Nanobody variants against a BON domain-containing protein from Spirosoma

Target sequence: MNSIPDEEQLKKNVEDRIREAILAIEPDAQVTVSVDMRTGKVVVEGADDDLVNRAIDSIPSSDSSDE

Starting nanobody (VHH), with both chains numbered sequentially: EVQLVESGGGLVQPGGSLRLSCAASGRTSSIKVMAWFRQAPGQEREFVAGINWTLGLILYADSVRGRFTNSRDNSKNTLYLQMNSLRAEDTAVYYCAAGKRAYGPYSTDPDYYDYWGQGTLVTVSS

All structures and binding effects described here come from computation rather than measurement.

1. R101M weakens predicted binding relative to the starting nanobody, which remains the template. Binder Arg101, in CDR3, has no steady contact with the target, yet the methionine variant cannot be placed with confidence. The contacts do not explain the loss.

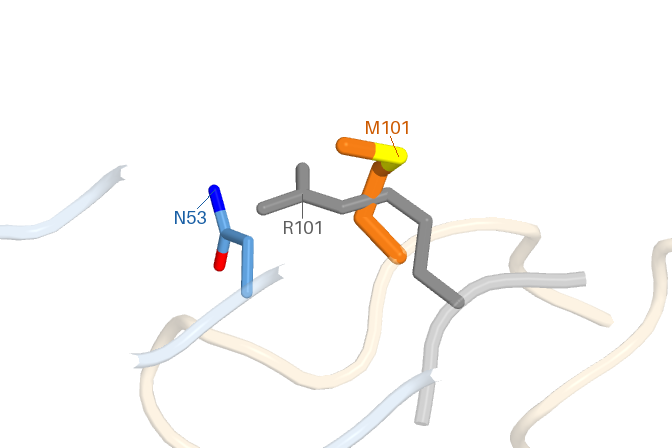
R101M near target Asn53, with the old side chain in gray, the new one in orange and target residues in blue. Here and below, any dashes link polar atoms that lie close in one sampled model; the text counts only contacts that most of the models share.

2. Y103W leaves predicted affinity about the same, and the template is unchanged. Binder Tyr103, in CDR3, rests against target Val42 on a strand and Val52, Asn53 and Ile56 on a helix. Tryptophan keeps these contacts, reaches target Asp49 and forms a hydrogen bond with Asn53, while the backbone of binder Leu55 gains one to target Arg17. This largely nonpolar site appears to accept either aromatic ring.

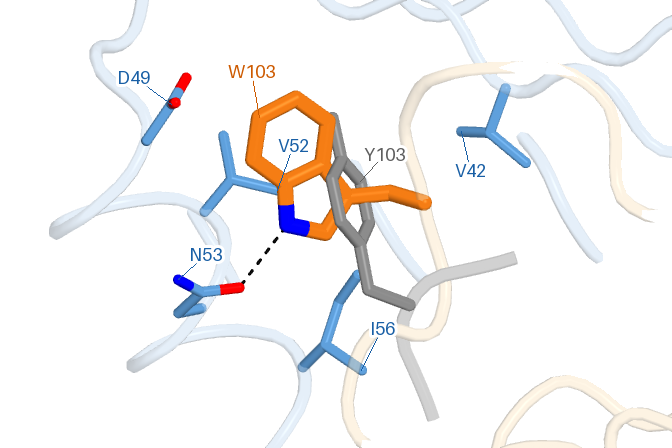
Y103W with target Val42, Asp49, Val52, Asn53 and Ile56.

3. L55I/L59V/P105V is disfavored by the calculation. In the template's CDR2, Leu55 lies against target Val14 and Ile18, and Leu59 against target Met37 and Gly40; Pro105, in CDR3, has no stable partner. The replacements are all nonpolar and β-branched, so they change shape more than chemistry. No reliable complex emerges, and the loss cannot be assigned to any one of them.

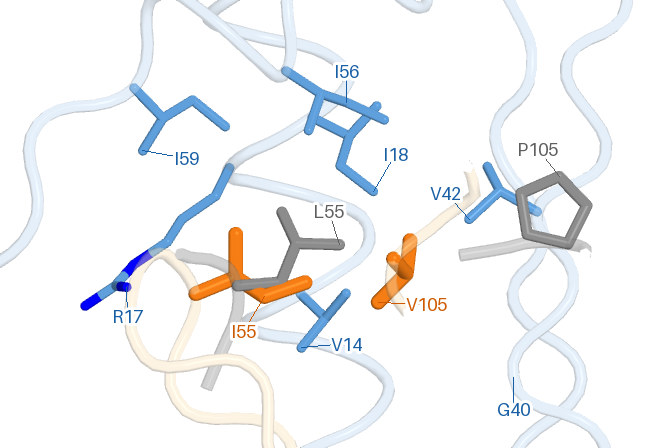
L55I and P105V with target residues including Val14, Ile18, Gly40 and Val42.

4. L55I alone gives stronger predicted binding and becomes the template. Isoleucine meets the same helical target residues as leucine, Val14 and Ile18. The new contacts arise elsewhere: binder Leu57 reaches target Gly40, and binder Tyr106 settles against target Thr39 and Lys41. The altered branching may seat the loops more closely in this background. The loss in variant 3 thus seems to involve L59V, P105V or both.

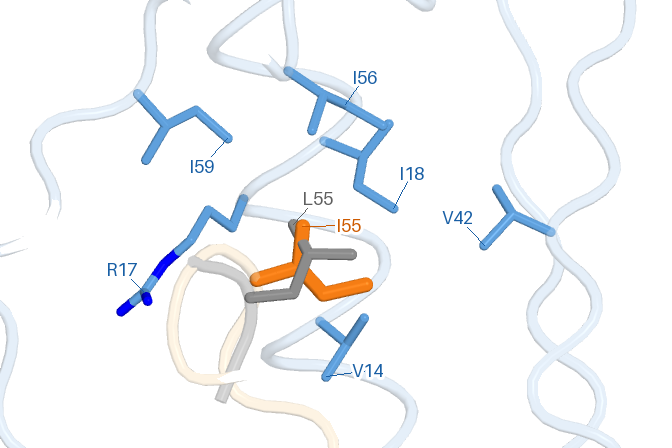
L55I with target residues including Val14, Arg17 and Ile18.

5. For T54G/I55F/G56F, predicted affinity is much lower, and no dependable binding mode is found. In the template's CDR2, Thr54 contacts target Ile59 and hydrogen-bonds through its backbone to target Arg17, Ile55 covers target Val14 and Ile18, and Gly56 only grazes target Leu10, Val14 and Arg17. Adjacent phenylalanines may crowd this helix face, and moving the glycine may reshape the loop, but these effects are not separated.

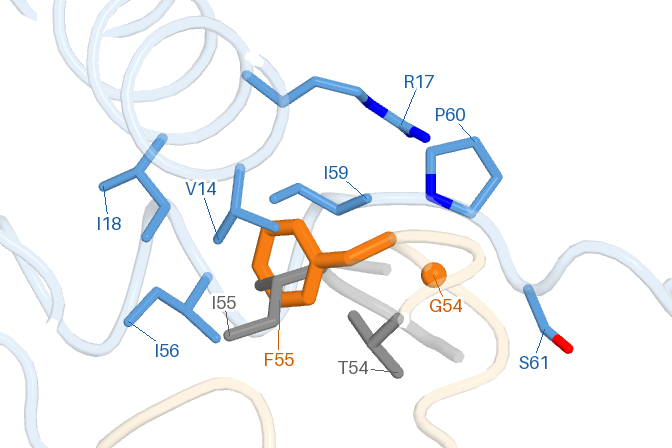
I55F and T54G with target residues including Val14, Arg17, Ile18 and Ile59.

6. W53L/I55L/Y106P makes predicted binding far weaker. Binder Trp53, in CDR2, only brushes target Arg17, whereas binder Tyr106, in CDR3, lies against target Thr39 and Lys41. The variant removes both aromatic rings, reverses the replacement from variant 4 and constrains the CDR3 backbone with proline. Its position on the target is uncertain, and any of these changes could contribute.

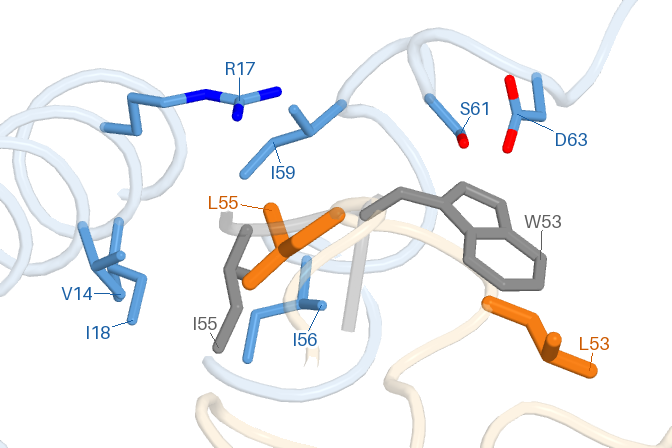
I55L and W53L with target residues including Val14, Arg17 and Ile18.

7. The calculation strongly disfavors L57I/Y103R/Y106T and finds no convincing complex. In the template, Leu57 of CDR2 spans target Val14, Val35, Met37 and Gly40, Tyr103 covers the patch around target Val42, Val52 and Ile56, and Tyr106 meets target Thr39 and Lys41. Arginine would bring a charge to a mostly nonpolar surface, and threonine has less reach than tyrosine. Both are plausible costs, although neither is isolated.

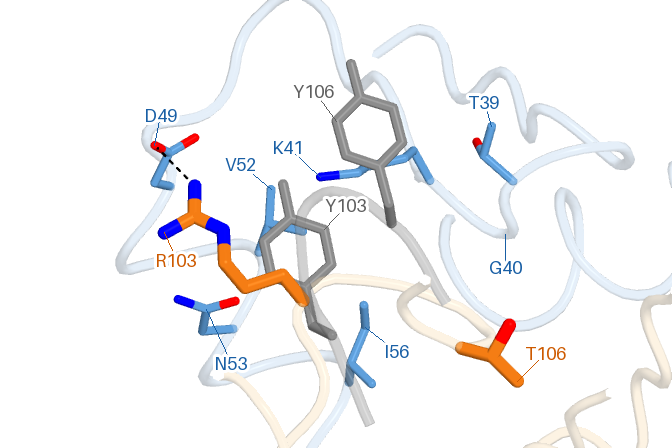
Y103R and Y106T with target residues including Thr39, Lys41, Val52 and Ile56.

8. With L57N, predicted affinity is much lower. Binder Leu57 sits between target Val14 on a helix and Val35, Met37 and Gly40 in the neighboring strands and loop. Asparagine is similar in size but polar, and the variant has no well-defined placement. Its amide probably finds too little hydrogen bonding here to repay the loss of water, which suggests that the site needs a hydrophobic side chain.

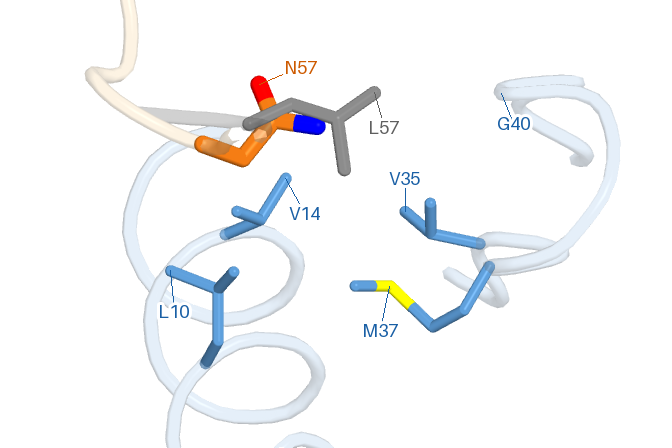
L57N, laid onto the template's pose, with target Leu10, Val14, Val35, Met37 and Gly40.

9. Predicted binding is weaker with L59F. Binder Leu59 lies against target Met37 and Gly40, where the target chain turns between strands. Phenylalanine preserves the nonpolar character, but the complex is no longer modelled with confidence. A broad, rigid ring may fit this turn less well than leucine does.

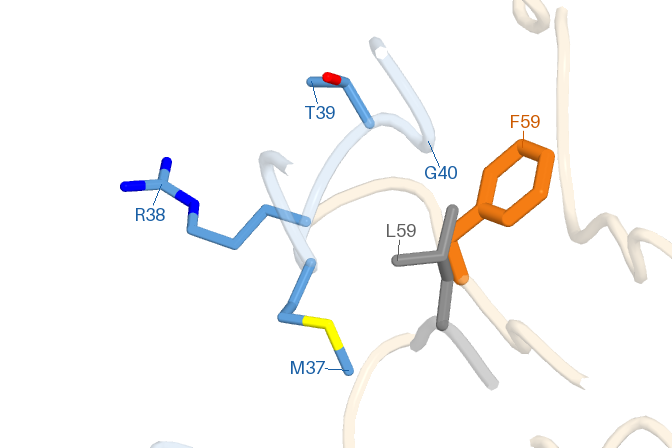
L59F with target Met37, Arg38, Thr39 and Gly40.

10. L59A is strongly disfavored by the calculation, again without a reliable arrangement of the two chains. A methyl group is probably too short to maintain leucine's contacts with target Met37 and Gly40. Together with variant 9, this suggests that binder position 59 needs intermediate size, with too little bulk costing more than too much.

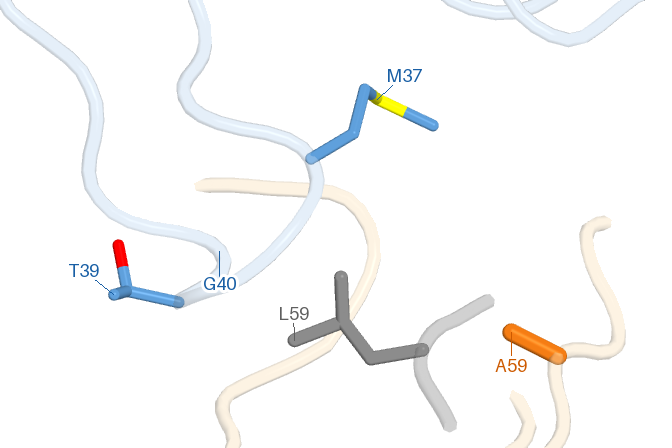
L59A with target Met37, Thr39 and Gly40.

11. A102L lowers predicted affinity. Binder Ala102, in CDR3, makes only a glancing contact with target Ile56. Leucine could in principle extend that nonpolar contact, but the variant yields no trustworthy complex. There may be little room between the loop and the target helix.

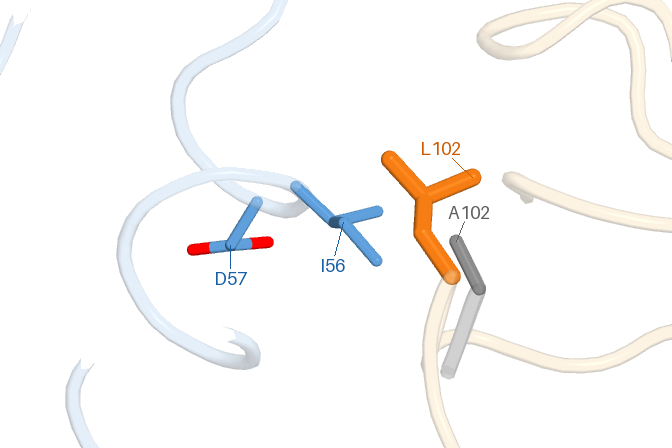
A102L with target Ile56 and Asp57.

12. Predicted binding is far weaker for I55G, whose placement is left unresolved. Glycine removes the side chain that covers target Val14 and Ile18 and gives CDR2 more backbone freedom. Nonpolar bulk at binder position 55 therefore appears important for holding this loop on the helix.

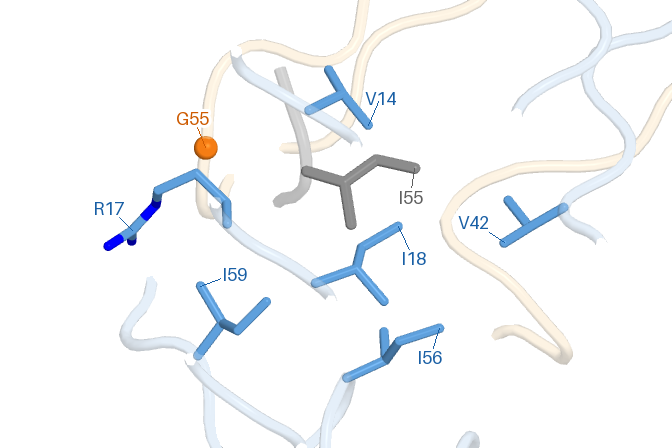
I55G with target residues including Val14, Arg17 and Ile18.

13. Y103W/P105G/S107M gives much higher predicted affinity and becomes the template. Binder Trp103 retains tyrosine's contacts with target Val42, Val52 and Ile56, adds Asp49 and hydrogen-bonds to Asn53. Binder Gly105, like the proline before it, stays marginal near target Lys41. Binder Met107 keeps serine's backbone-to-backbone hydrogen bond with target Thr39 and adds packing against target Gly40. In CDR2, Ile55 gains target Ile56 and a backbone hydrogen bond to target Arg17, while Leu59 shifts from target Gly40 to Arg38. Because Y103W alone makes little difference in variant 2, the gain probably involves the other replacements or the combination, perhaps through a more flexible CDR3 that fits the target more closely.

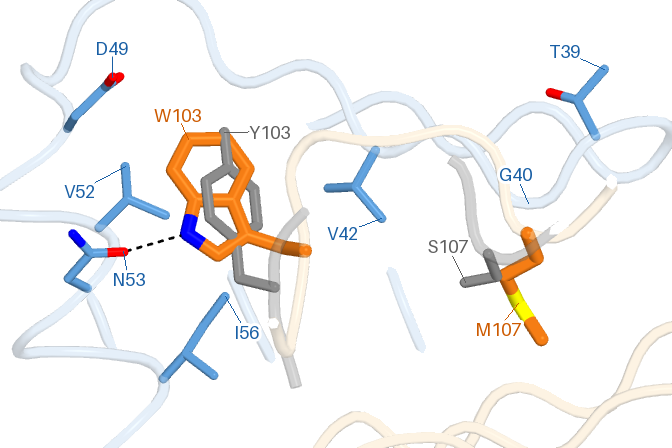
Y103W and S107M with target residues including Thr39, Gly40, Val42, Asn53 and Ile56.

14. The calculation disfavors T108Q. Binder Thr108, in CDR3, rests against Thr39 of the target loop. Glutamine preserves that contact and adds a hydrogen bond to the backbone of target Arg38, so the contacts alone do not account for the result. Ordering and desolvating the longer side chain may cost more than the bond returns.

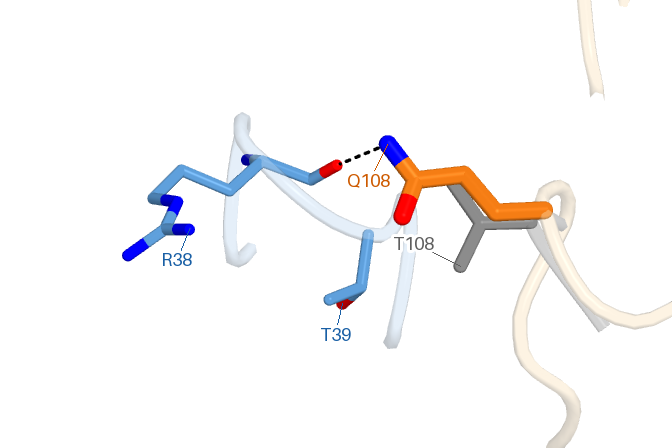
T108Q with target Arg38 and Thr39.

15. I55V/L57T/G105E makes predicted binding much weaker and leaves no credible binding mode. Valine shortens the binder side chain facing target Val14, Ile18 and Ile56, threonine brings a hydroxyl to the nonpolar site around target Val35 and Met37, and glutamate adds bulk and charge near target Gly40 and Lys41. A penalty for polarity at binder position 57 would agree with variant 8, but the individual contributions are unknown.

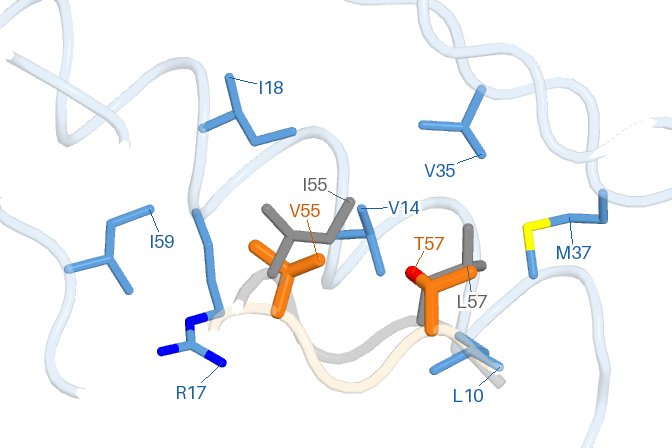
I55V and L57T with target residues including Val14, Ile18, Val35 and Met37.

16. Predicted affinity is essentially unchanged by I55L, and the template keeps isoleucine. At binder position 55, either residue contacts target Val14, Ile18 and Ile56 and forms the backbone hydrogen bond to target Arg17. The advantage of isoleucine in variant 4 thus seems to depend on the rest of the binder.

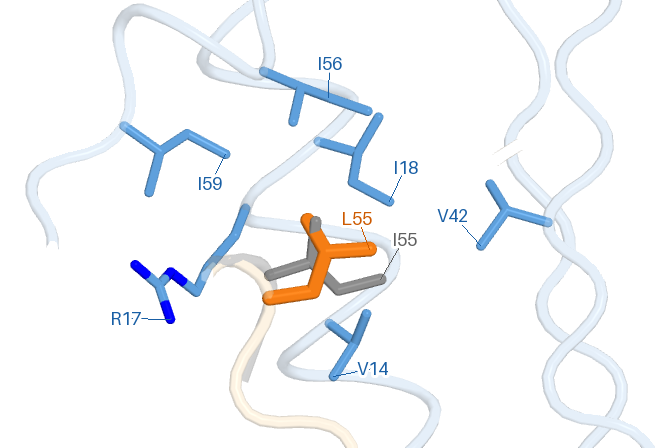
I55L with target residues including Val14, Arg17, Ile18 and Ile56.

17. T54A is favored by the calculation and is carried into the template. At this CDR2 position, threonine and alanine both only skim target Ile56 and Ile59. The new contact is between binder Leu57 and target Leu10. The benefit may be indirect, with the smaller side chain letting CDR2 settle closer to the target.

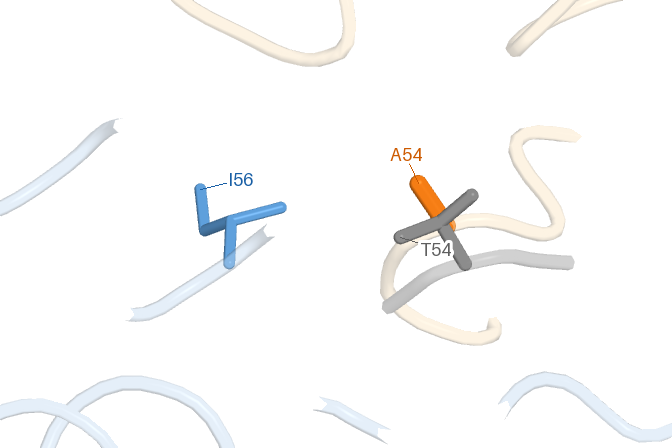
T54A with target Ile56.

18. A54M results in weaker predicted binding. Methionine packs against target Ile56, which alanine hardly reaches, but the added contact does not compensate for the change. As with variant 17, binder position 54 appears to suit a small side chain, possibly because a larger one hinders the seating of the loop.

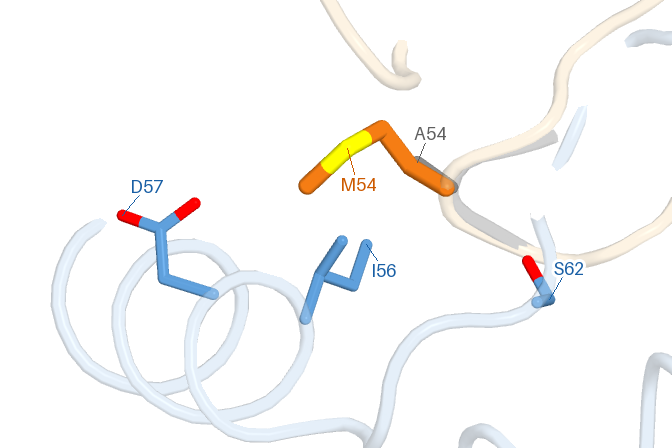
A54M with target Ile56, Asp57 and Ser62.

19. With G105W, predicted affinity is lower. Despite its size, tryptophan makes no more than the faint contact that glycine has with target Gly40 and Lys41. Meanwhile, neighboring binder Gly104 loses its backbone hydrogen bond to target Lys41. Glycine at binder position 105 probably helps CDR3 adopt the shape that this bond requires.

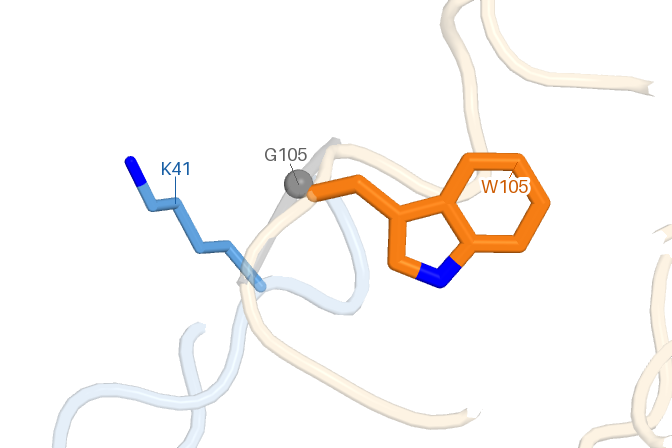
G105W with target Lys41.

The best design overall is variant 17, which carries T54A/L55I/Y103W/P105G/S107M relative to the start. Its predicted binding is much stronger than that of the starting nanobody, and its interface is modelled with moderate confidence.

Final sequence: EVQLVESGGGLVQPGGSLRLSCAASGRTSSIKVMAWFRQAPGQEREFVAGINWAIGLILYADSVRGRFTNSRDNSKNTLYLQMNSLRAEDTAVYYCAAGKRAWGGYMTDPDYYDYWGQGTLVTVSS

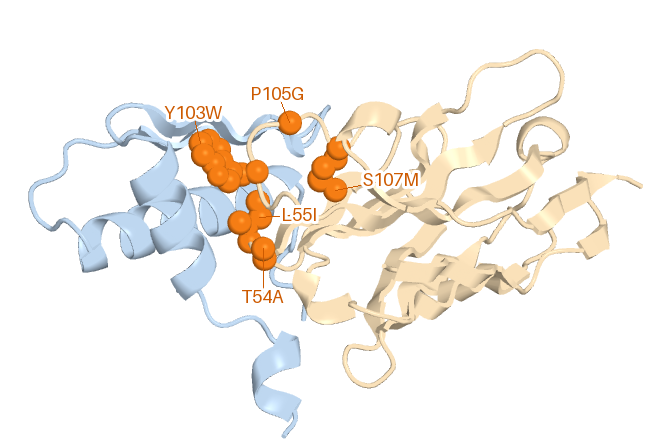
The final complex, with the target in pale blue, the binder in pale orange and side chains that differ from the start as orange spheres.

Against this target, the predictions favor medium-sized aliphatic side chains in CDR2. These are isoleucine or leucine at binder position 55 for target Val14, Ile18 and Ile56; leucine at 57 for target Leu10, Val14, Val35, Met37 and Gly40; and leucine at 59 for the target loop from Met37 to Thr39. Alanine is preferred at binder positions 54 and 102.

In CDR3, the predictions favor an aromatic residue at position 103, over target Val42, Val52 and Ile56. Binder Tyr106, Met107 and Thr108 line the target segment from Thr39 to Lys41, supported by backbone hydrogen bonds from binder Gly104 and Met107. Glycine at 105 and methionine at 107 are favored as a set with Trp103. Framework Arg65 forms a salt bridge with target Glu7, although its contribution is untested.

The changes to avoid, according to the calculations, are removing the side chain at binder position 55, placing a polar residue at 57, shrinking or enlarging Leu59, adding bulk at 54, 102 or 105, and introducing methionine at 101 or glutamine at 108. An extra contact or hydrogen bond does not by itself raise predicted affinity.